The target is a putative Fis-like DNA-binding protein from bacteria. The site is a mostly helical surface with adjoining loops, where hydrophobic side chains lie beside a cluster of acidic ones, and the binder is a nanobody. All structures and binding effects described here come from computation, and none has been measured.

Target sequence: MAKSARNKTPVKKHSAPRTGAATVRVKNPPLRDYTEEALQKYFGDLNGHRPGDLYELVLGEIEEPLFKTVLDYTKGNQSVAAEILGINRATLRKKLRHYQLLG

Starting nanobody: EVQLVESGGGLVQAGGFLRLSCELRGSSYSIRNMAWFRQAPGKEREFVAGMFGVIIYAEFVKGRFTISRDNAKSTVYLQMSSLKPEDTAIYFCARLLFFGISENSLDYYYWGRGTQVTVSS

This is the structural model for those sequences.
């Protein structure tokens, strides 16, 4: 089953409603705050283990879909994709190879 | 759309071996932030092993299981040895919503359907 009882979290199900706000347009914490909180919890949960591959562990969740989406937008044109991303083409190609998106 | 597909379960004698596989389909994302859980009849799902930039095993594993991955095949594995009747359960693979270390099944967003492991005495 692609879905268990808990595999999709609703946008909100109540724990703590945001009260007192005149406009509540965002139901989730900002990505930057969520990322920081998740990192703090991660380090607290290591229990003496030594972390490895933390850059990929965290940034892969953002970077991989970013590169895939931009490549789709440019129909595979890596030069245009690099321009949109604001990185040089050699850097982009290295990242695409790392994520196995050269295909 | 991400789909997790477990395989490799079956019936095995106590002391035996199995290797479970979990293939990520419908996505090109590398294997990370993933874990194996198991659920015996009438019990809650319990954490078995996970890959979070560090490999974490539940206490009951006691060196009998090894989690690994093959990113080229978009597959995570659970190599099980020295199997006991108590290991009889449906085994699920799952992926965290974002990243982290968690033995709590409620922190996992994507789940497979599971593969049955039955260990006879």
């Amino acid at each position: 089953m692609a879905k268990s009882a808990r595999n999709k979290t609703p946008v909100k199900k109540h724990s703590a409603p945001r009260t007192g706000a005149a406009t509540v347009r965002v139901k989730n914490p900002p990505l930057r705050d969520y990322t920081e909180e998740a990192l703090q919890k991660y380090f607290g949960d290591l229990n003496g283990h030594r972390p490895g591959d933390l850059y990929e562990l965290v940034l892969g969740e953002i970077e991989e879909p970013l590169f895939k989406t931009v490549l789709d937008y440019t129909k595979g044109n890596q030069s245009v994709a690099a321009e949109i991303l604001g990185i040089n083409r050699a850097t982009l190609r290295k990242k695409l190879r790392h994520y196995q998106l050269l295909g | 759309e991400v789909q997790l597909v477990e395989s490799g379960g079956g019936l095995v004698q106590a002391g035996g071996f199995l290797r479970l596989s979990c293939e990520l389909r419908g996505s090109s994302y590398s294997i990370r932030n993933m874990a194996w859980f198991r659920q015996a009849p009438g019990k809650e799902r319990e954490f078995v092993a996970g890959m979070f930039g560090v490999i974490i095993y539940a206490e009951f594993v006691k060196g009998r299981f090894t989690i690994s991955r093959d990113n080229a095949k978009s597959t995570v594995y659970l190599q099980m040895s020295s199997l006991k009747p108590e290991d009889t359960a449906i085994y699920f693979c799952a992926r965290l919503l974002f990243f982290g270390i968690s033995e709590n099944s409620l922190d996992y967003y994507y789940w497979g359907r599971g593969t049955q492991v039955t260990v006879s005495s």

Residues are numbered sequentially along each chain, without an antibody numbering scheme. At the outset, the nanobody's CDR1 meets target L57, E61 and E64, CDR2 lies against target Y42 and the loop around H49, and CDR3 covers the helix running from target L31 to L46. Every substitution is in the nanobody, and each mutant is compared with the parent, meaning the best design so far.

The first mutant combines G53T and F99I, and predicted affinity decreases sharply. In the parent, G53 of CDR2 forms a backbone hydrogen bond with target G52, while F99 of CDR3 rests against target T35, A38, L39 and V58. The mutant has no reliable binding geometry, so its contacts cannot be read.

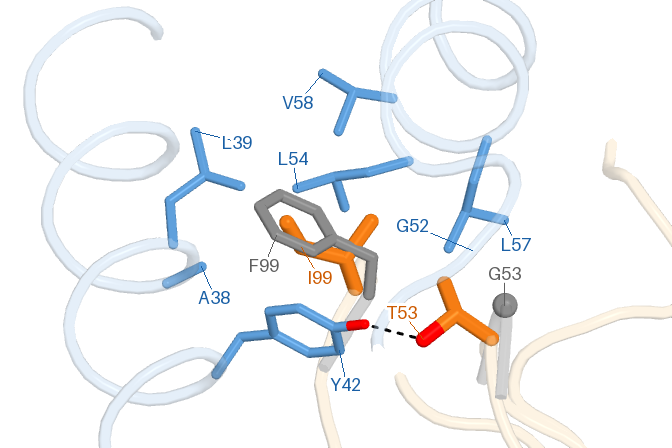
F99I and G53T near target L39, G52 and V58, with old side chains gray, new ones orange and target residues blue. Dashes in these pictures mark polar contacts in a single prediction; the text goes by what most predictions agree on, which may be fewer bonds.

G53S with F99N is also expected to be a much weaker binder. Again the model cannot place the nanobody with confidence. Asparagine is a polar replacement for a ring in hydrophobic surroundings, and even serine adds bulk where the backbones meet, so either could be responsible.

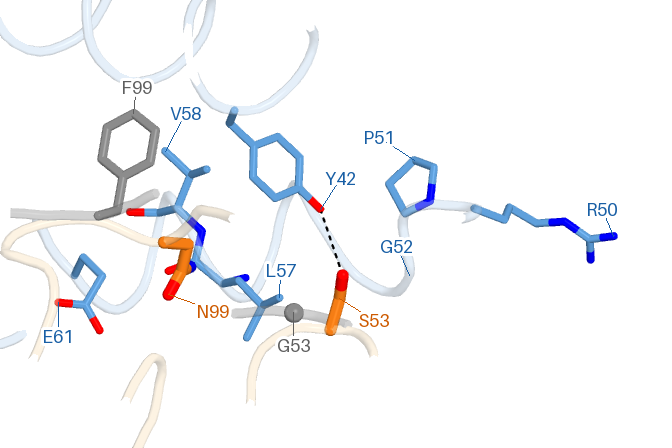
F99N and G53S with target Y42, G52, L57 and V58.

Pairing R95K with Y109Q in CDR3 is predicted to be harmful. R95 forms a salt bridge with target E61, whereas K95 finds no lasting partner here; position 109 has none before or after. The nanobody shifts, gaining CDR2 contacts with the target loop but losing CDR1 hydrogen bonds to target L57 and E64.

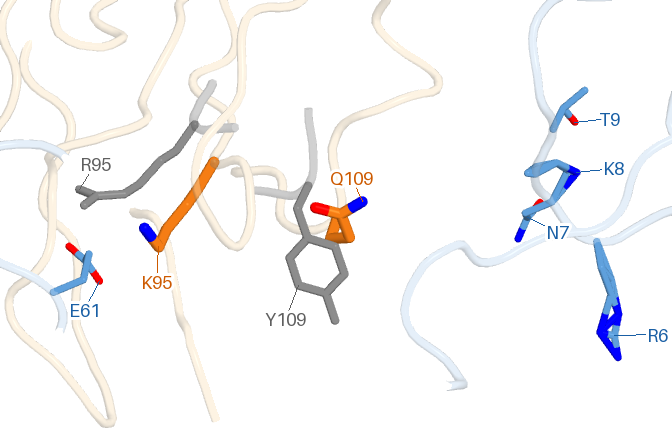
Y109Q and R95K with target E61 and R6 to T9.

With Y29H and F52W, predicted affinity increases. Y29 leans on target E64 and P65, while H29 touches target Q100 and makes backbone hydrogen bonds with E64 and Q100. W52 retains the backbone hydrogen bond to target Y42. Elsewhere, V54 reaches target P51, and framework R69 forms salt bridges with target D53 and E56. The benefit may be spread across the interface, and both substitutions enter the parent.

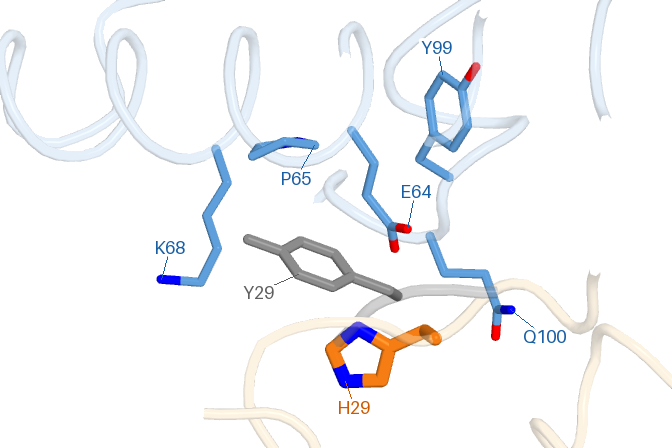
Y29H with target E64, P65 and Q100.

R32P plus Y108I is predicted to be very harmful, and yields no dependable complex. In CDR1, R32 forms salt bridges with target E61 and E64 and hydrogen-bonds to the backbone of target G60. Proline can do neither. Since Y108 has no steady contact, the missing arginine is the likelier cause.

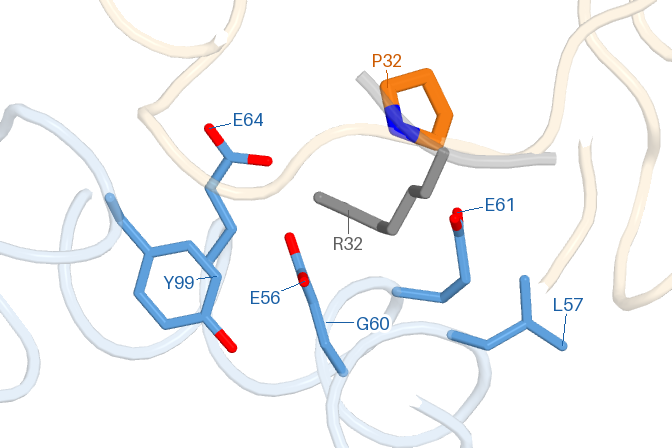
R32P laid onto the parent's pose, with target G60, E61 and E64.

For F99V with D107L, predicted affinity falls steeply, and the binding geometry is uncertain. Valine is hydrophobic but probably too short to span the surface that F99 covers, from target T35 to V58. D107 does not engage the target, although replacing it could affect the shape of CDR3.

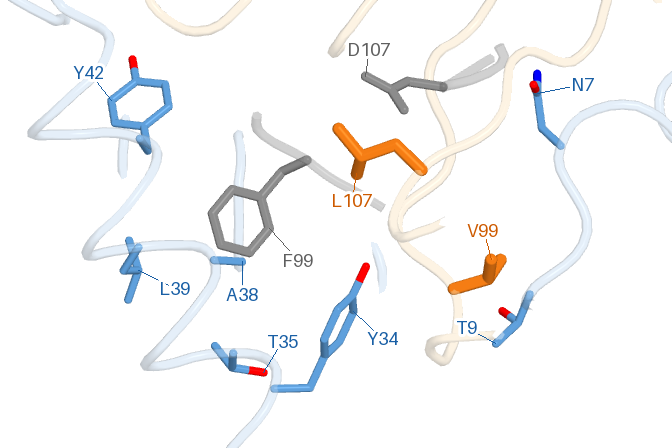
F99V and D107L laid onto the parent's pose, with target T35, A38 and L39.

The mutant carrying S30R and R95K is expected to be a stronger binder. S30 only grazes the target, but R30 lies along target E56, H98 and Y99, forming a salt bridge with E56 and a hydrogen bond with H98. A long, positive side chain plausibly suits this acidic and aromatic patch. K95 keeps the salt bridge to target E61 this time, so its earlier loss seems to depend on context. Although H29 loses its hydrogen bond to target Q100 and R69 its bridge to target E56, both substitutions are carried forward.

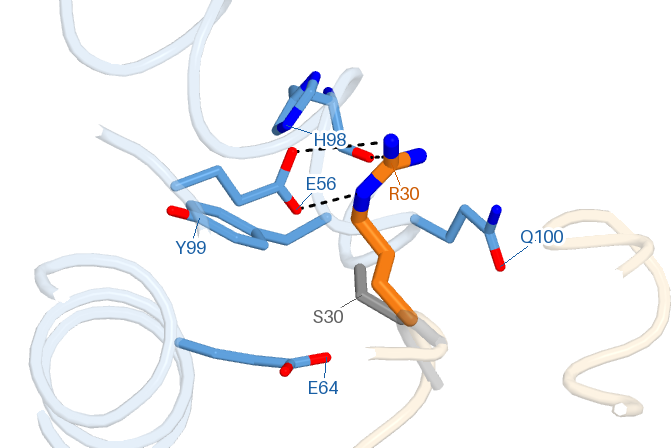
S30R with target E56, H98 and Y99.

R30Q together with N33R brings a large decrease in predicted affinity. Q30 still reaches target H98 and Y99 but cannot form the salt bridge to E56. N33 touches target L57 and hydrogen-bonds to its backbone and to E61; R33 offers only a salt bridge with E61. Neighboring R32 also loses its hydrogen bond to target G60. Moving the positive charge along CDR1 apparently disturbs a close fit.

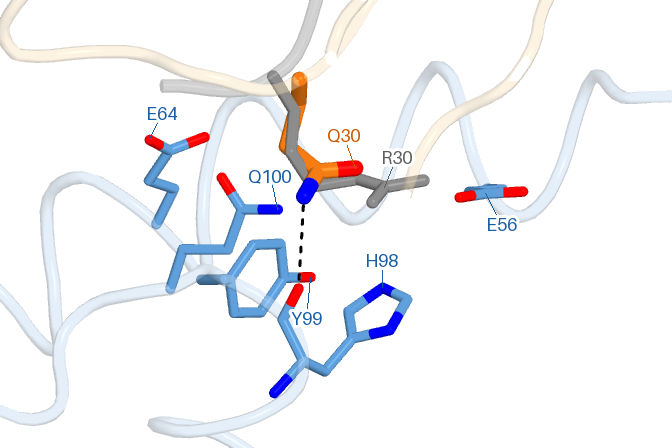
R30Q with target E56, H98 and Y99.

Combining H29Y and R32Y is predicted to be strongly harmful, with no trustworthy placement on the target. H29 makes a backbone hydrogen bond with target E64, and the starting design already accommodated tyrosine there. Suspicion therefore falls on Y32, which cannot reproduce arginine's salt bridges to target E56, E61 and E64.

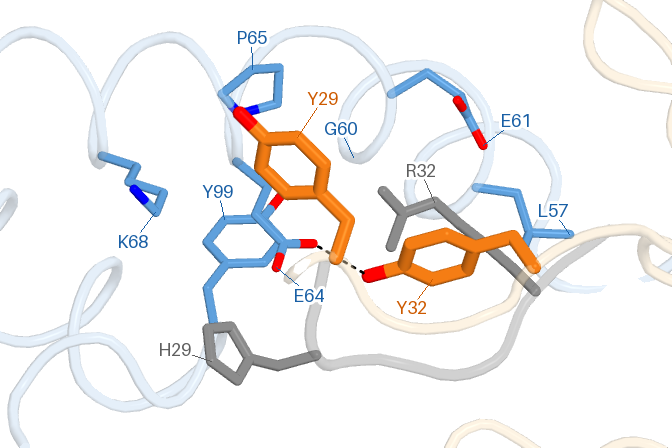
R32Y and H29Y with target G60, E61, E64 and P65.

R30L with G53T is expected to bind far more weakly. L30 merely brushes target E64, giving up arginine's contacts with target E56, H98 and Y99. T53 hydrogen-bonds to target Y42 and touches target P51, L54 and L57, but the nanobody moves and N33 loses its hold on L57. New local contacts need not make up for those lost elsewhere.

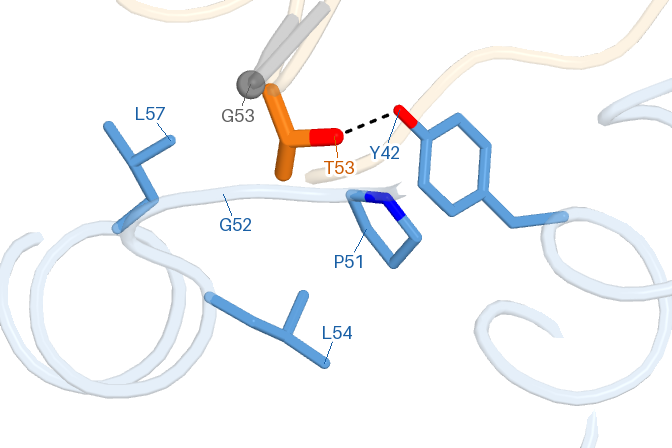
G53T with target Y42, P51, L54 and L57.

Predicted affinity drops greatly with N33V and F99Y, and the model settles on no credible complex. Valine lacks the amide with which N33 hydrogen-bonds to the target. Tyrosine preserves the ring of F99 but adds a hydroxyl, which may fit poorly among target L39, L57 and V58.

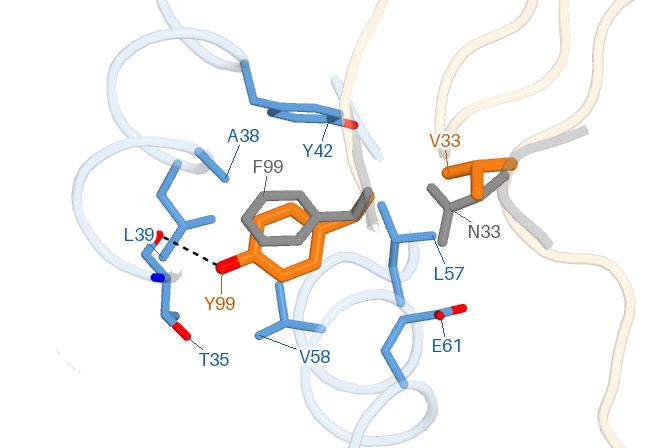
F99Y and N33V with target L39, L57, V58 and E61.

The CDR3 pair F98M and G100I is predicted to do considerable harm, leaving the pose unresolved. F98 sits against target Y34, T35, E61 and I62, while G100 only skims target Y42. Methionine gives up a flat, rigid ring, and isoleucine may crowd or stiffen the loop.

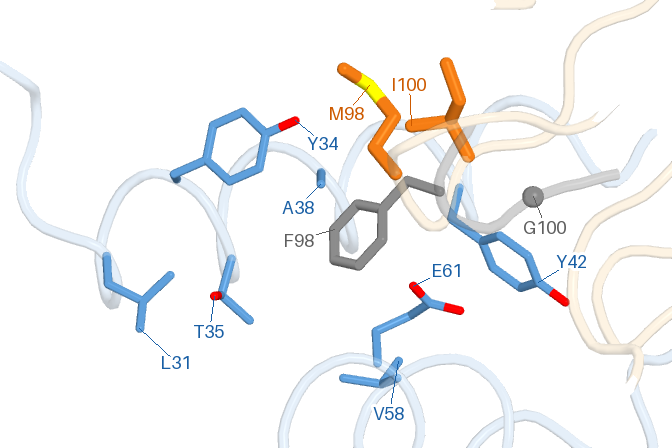
F98M and G100I with target Y34, T35, Y42 and E61.

G53E and I101D give a mutant expected to be much weaker, with no reliable pose. I101 of CDR3 nestles against target Y42, D45 and L46, so aspartate would trade hydrophobic contact for a negative charge near D45. Glutamate adds bulk and further negative charge where G53 meets the target backbone.

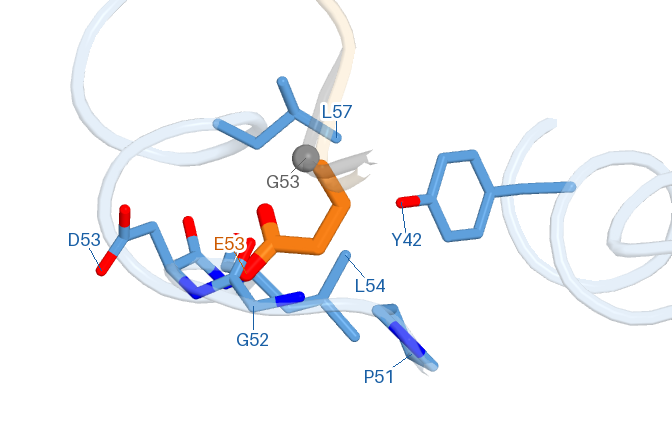
G53E laid onto the parent's pose, with target P51, G52 and D53.

When S27D accompanies N33F, predicted affinity decreases. In CDR1, S27 touches target K68, and D27 adds a salt bridge to it. F33 remains against target L57 and E61 but loses asparagine's hydrogen bonds, while R30 and R32 lose close packing with target E56. These losses appear to outweigh the new charge pair.

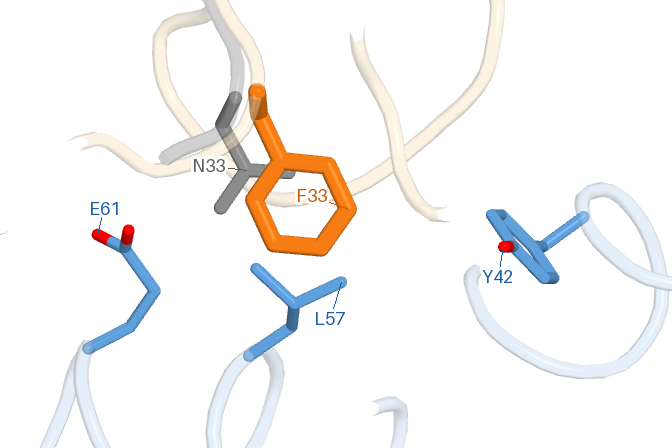
N33F with target Y42, L57 and E61.

R32K with W52F is predicted to be highly harmful. F52 keeps the backbone hydrogen bond to target Y42, but K32 retains only the salt bridge to target E61. R30 also loses its hydrogen bond to target H98, and N33 its contact with target L57. Charge alone seems insufficient at position 32, where arginine's broad guanidinium group can engage several partners.

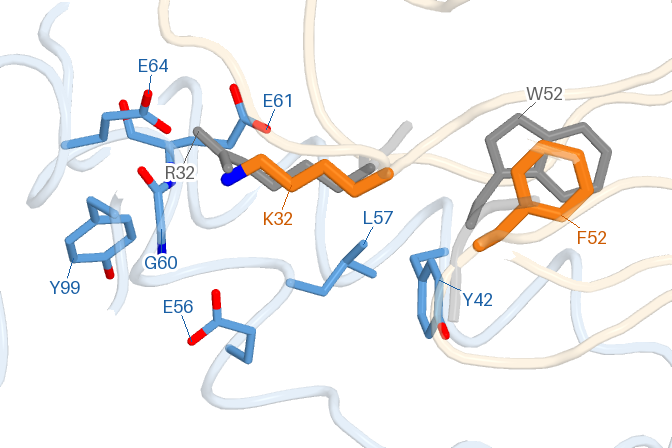
R32K and W52F with target Y42, E56, E61 and E64.

V54I plus D107G lowers predicted affinity markedly and gives no convincing complex. V54 of CDR2 fits against target H49 and P51, while D107 has no steady partner. Isoleucine might crowd the target loop, or glycine might loosen CDR3, but the contacts do not settle the matter.

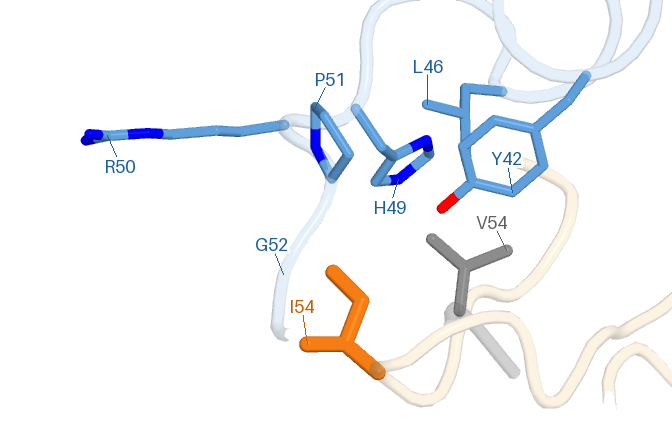
V54I with target H49, R50 and P51.

I31P with I56M is predicted to be helpful. In CDR2, I56 touches target H49, and the longer, flexible M56 reaches target L46 as well. Position 31 makes no lasting contact as either residue, though proline might steady CDR1. Their contributions cannot be separated, and both are kept.

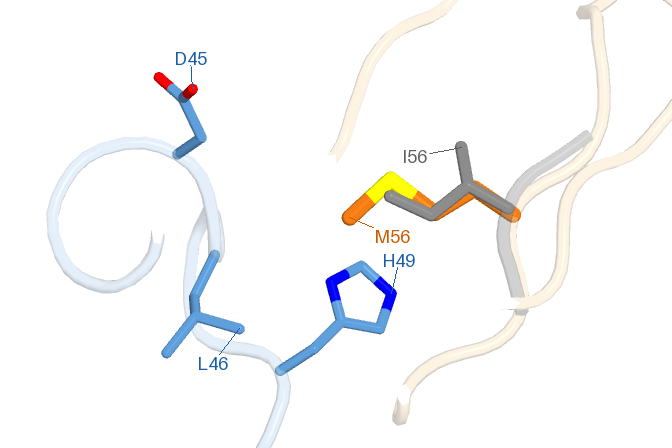
I56M with target D45, L46 and H49.

This mutant is the best design overall. It carries Y29H, S30R, I31P, F52W, I56M and R95K, has a confidently modelled interface, and is expected to be a much stronger binder than the starting nanobody.

Final nanobody: EVQLVESGGGLVQAGGFLRLSCELRGSSHRPRNMAWFRQAPGKEREFVAGMWGVIMYAEFVKGRFTISRDNAKSTVYLQMSSLKPEDTAIYFCAKLLFFGISENSLDYYYWGRGTQVTVSS

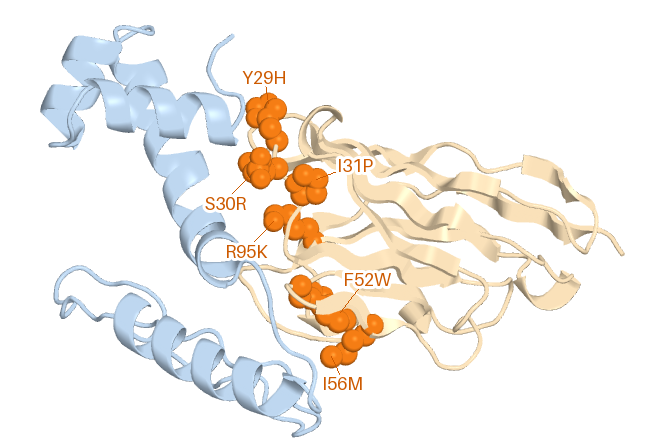
The final complex, with the target pale blue, the nanobody pale orange and side chains that differ from the start as orange spheres.

Because every mutant changes two positions, preferences at individual sites remain inferences. Against the acidic cluster of target E56, E61 and E64, the predictions favor arginine at nanobody positions 30 and 32, supported by a positive side chain at 95. They also favor asparagine at 33, which is compact and hydrogen-bonds to target L57 and E61. Against the target's hydrophobic helical surface, they favor phenylalanine at 98 and 99 and isoleucine at 101. Along the target loop, they favor glycine at 53, valine at 54 and methionine at 56, with H29, P31 and W52 retained as members of successful pairs.

The predictions argue against adding a side chain at 53, shrinking the CDR3 rings or making that hydrophobic patch polar, and replacing either CDR1 arginine, even with lysine at 32. They also disfavor gaining a salt bridge at the expense of the hydrogen bonds that hold CDR1 against the target.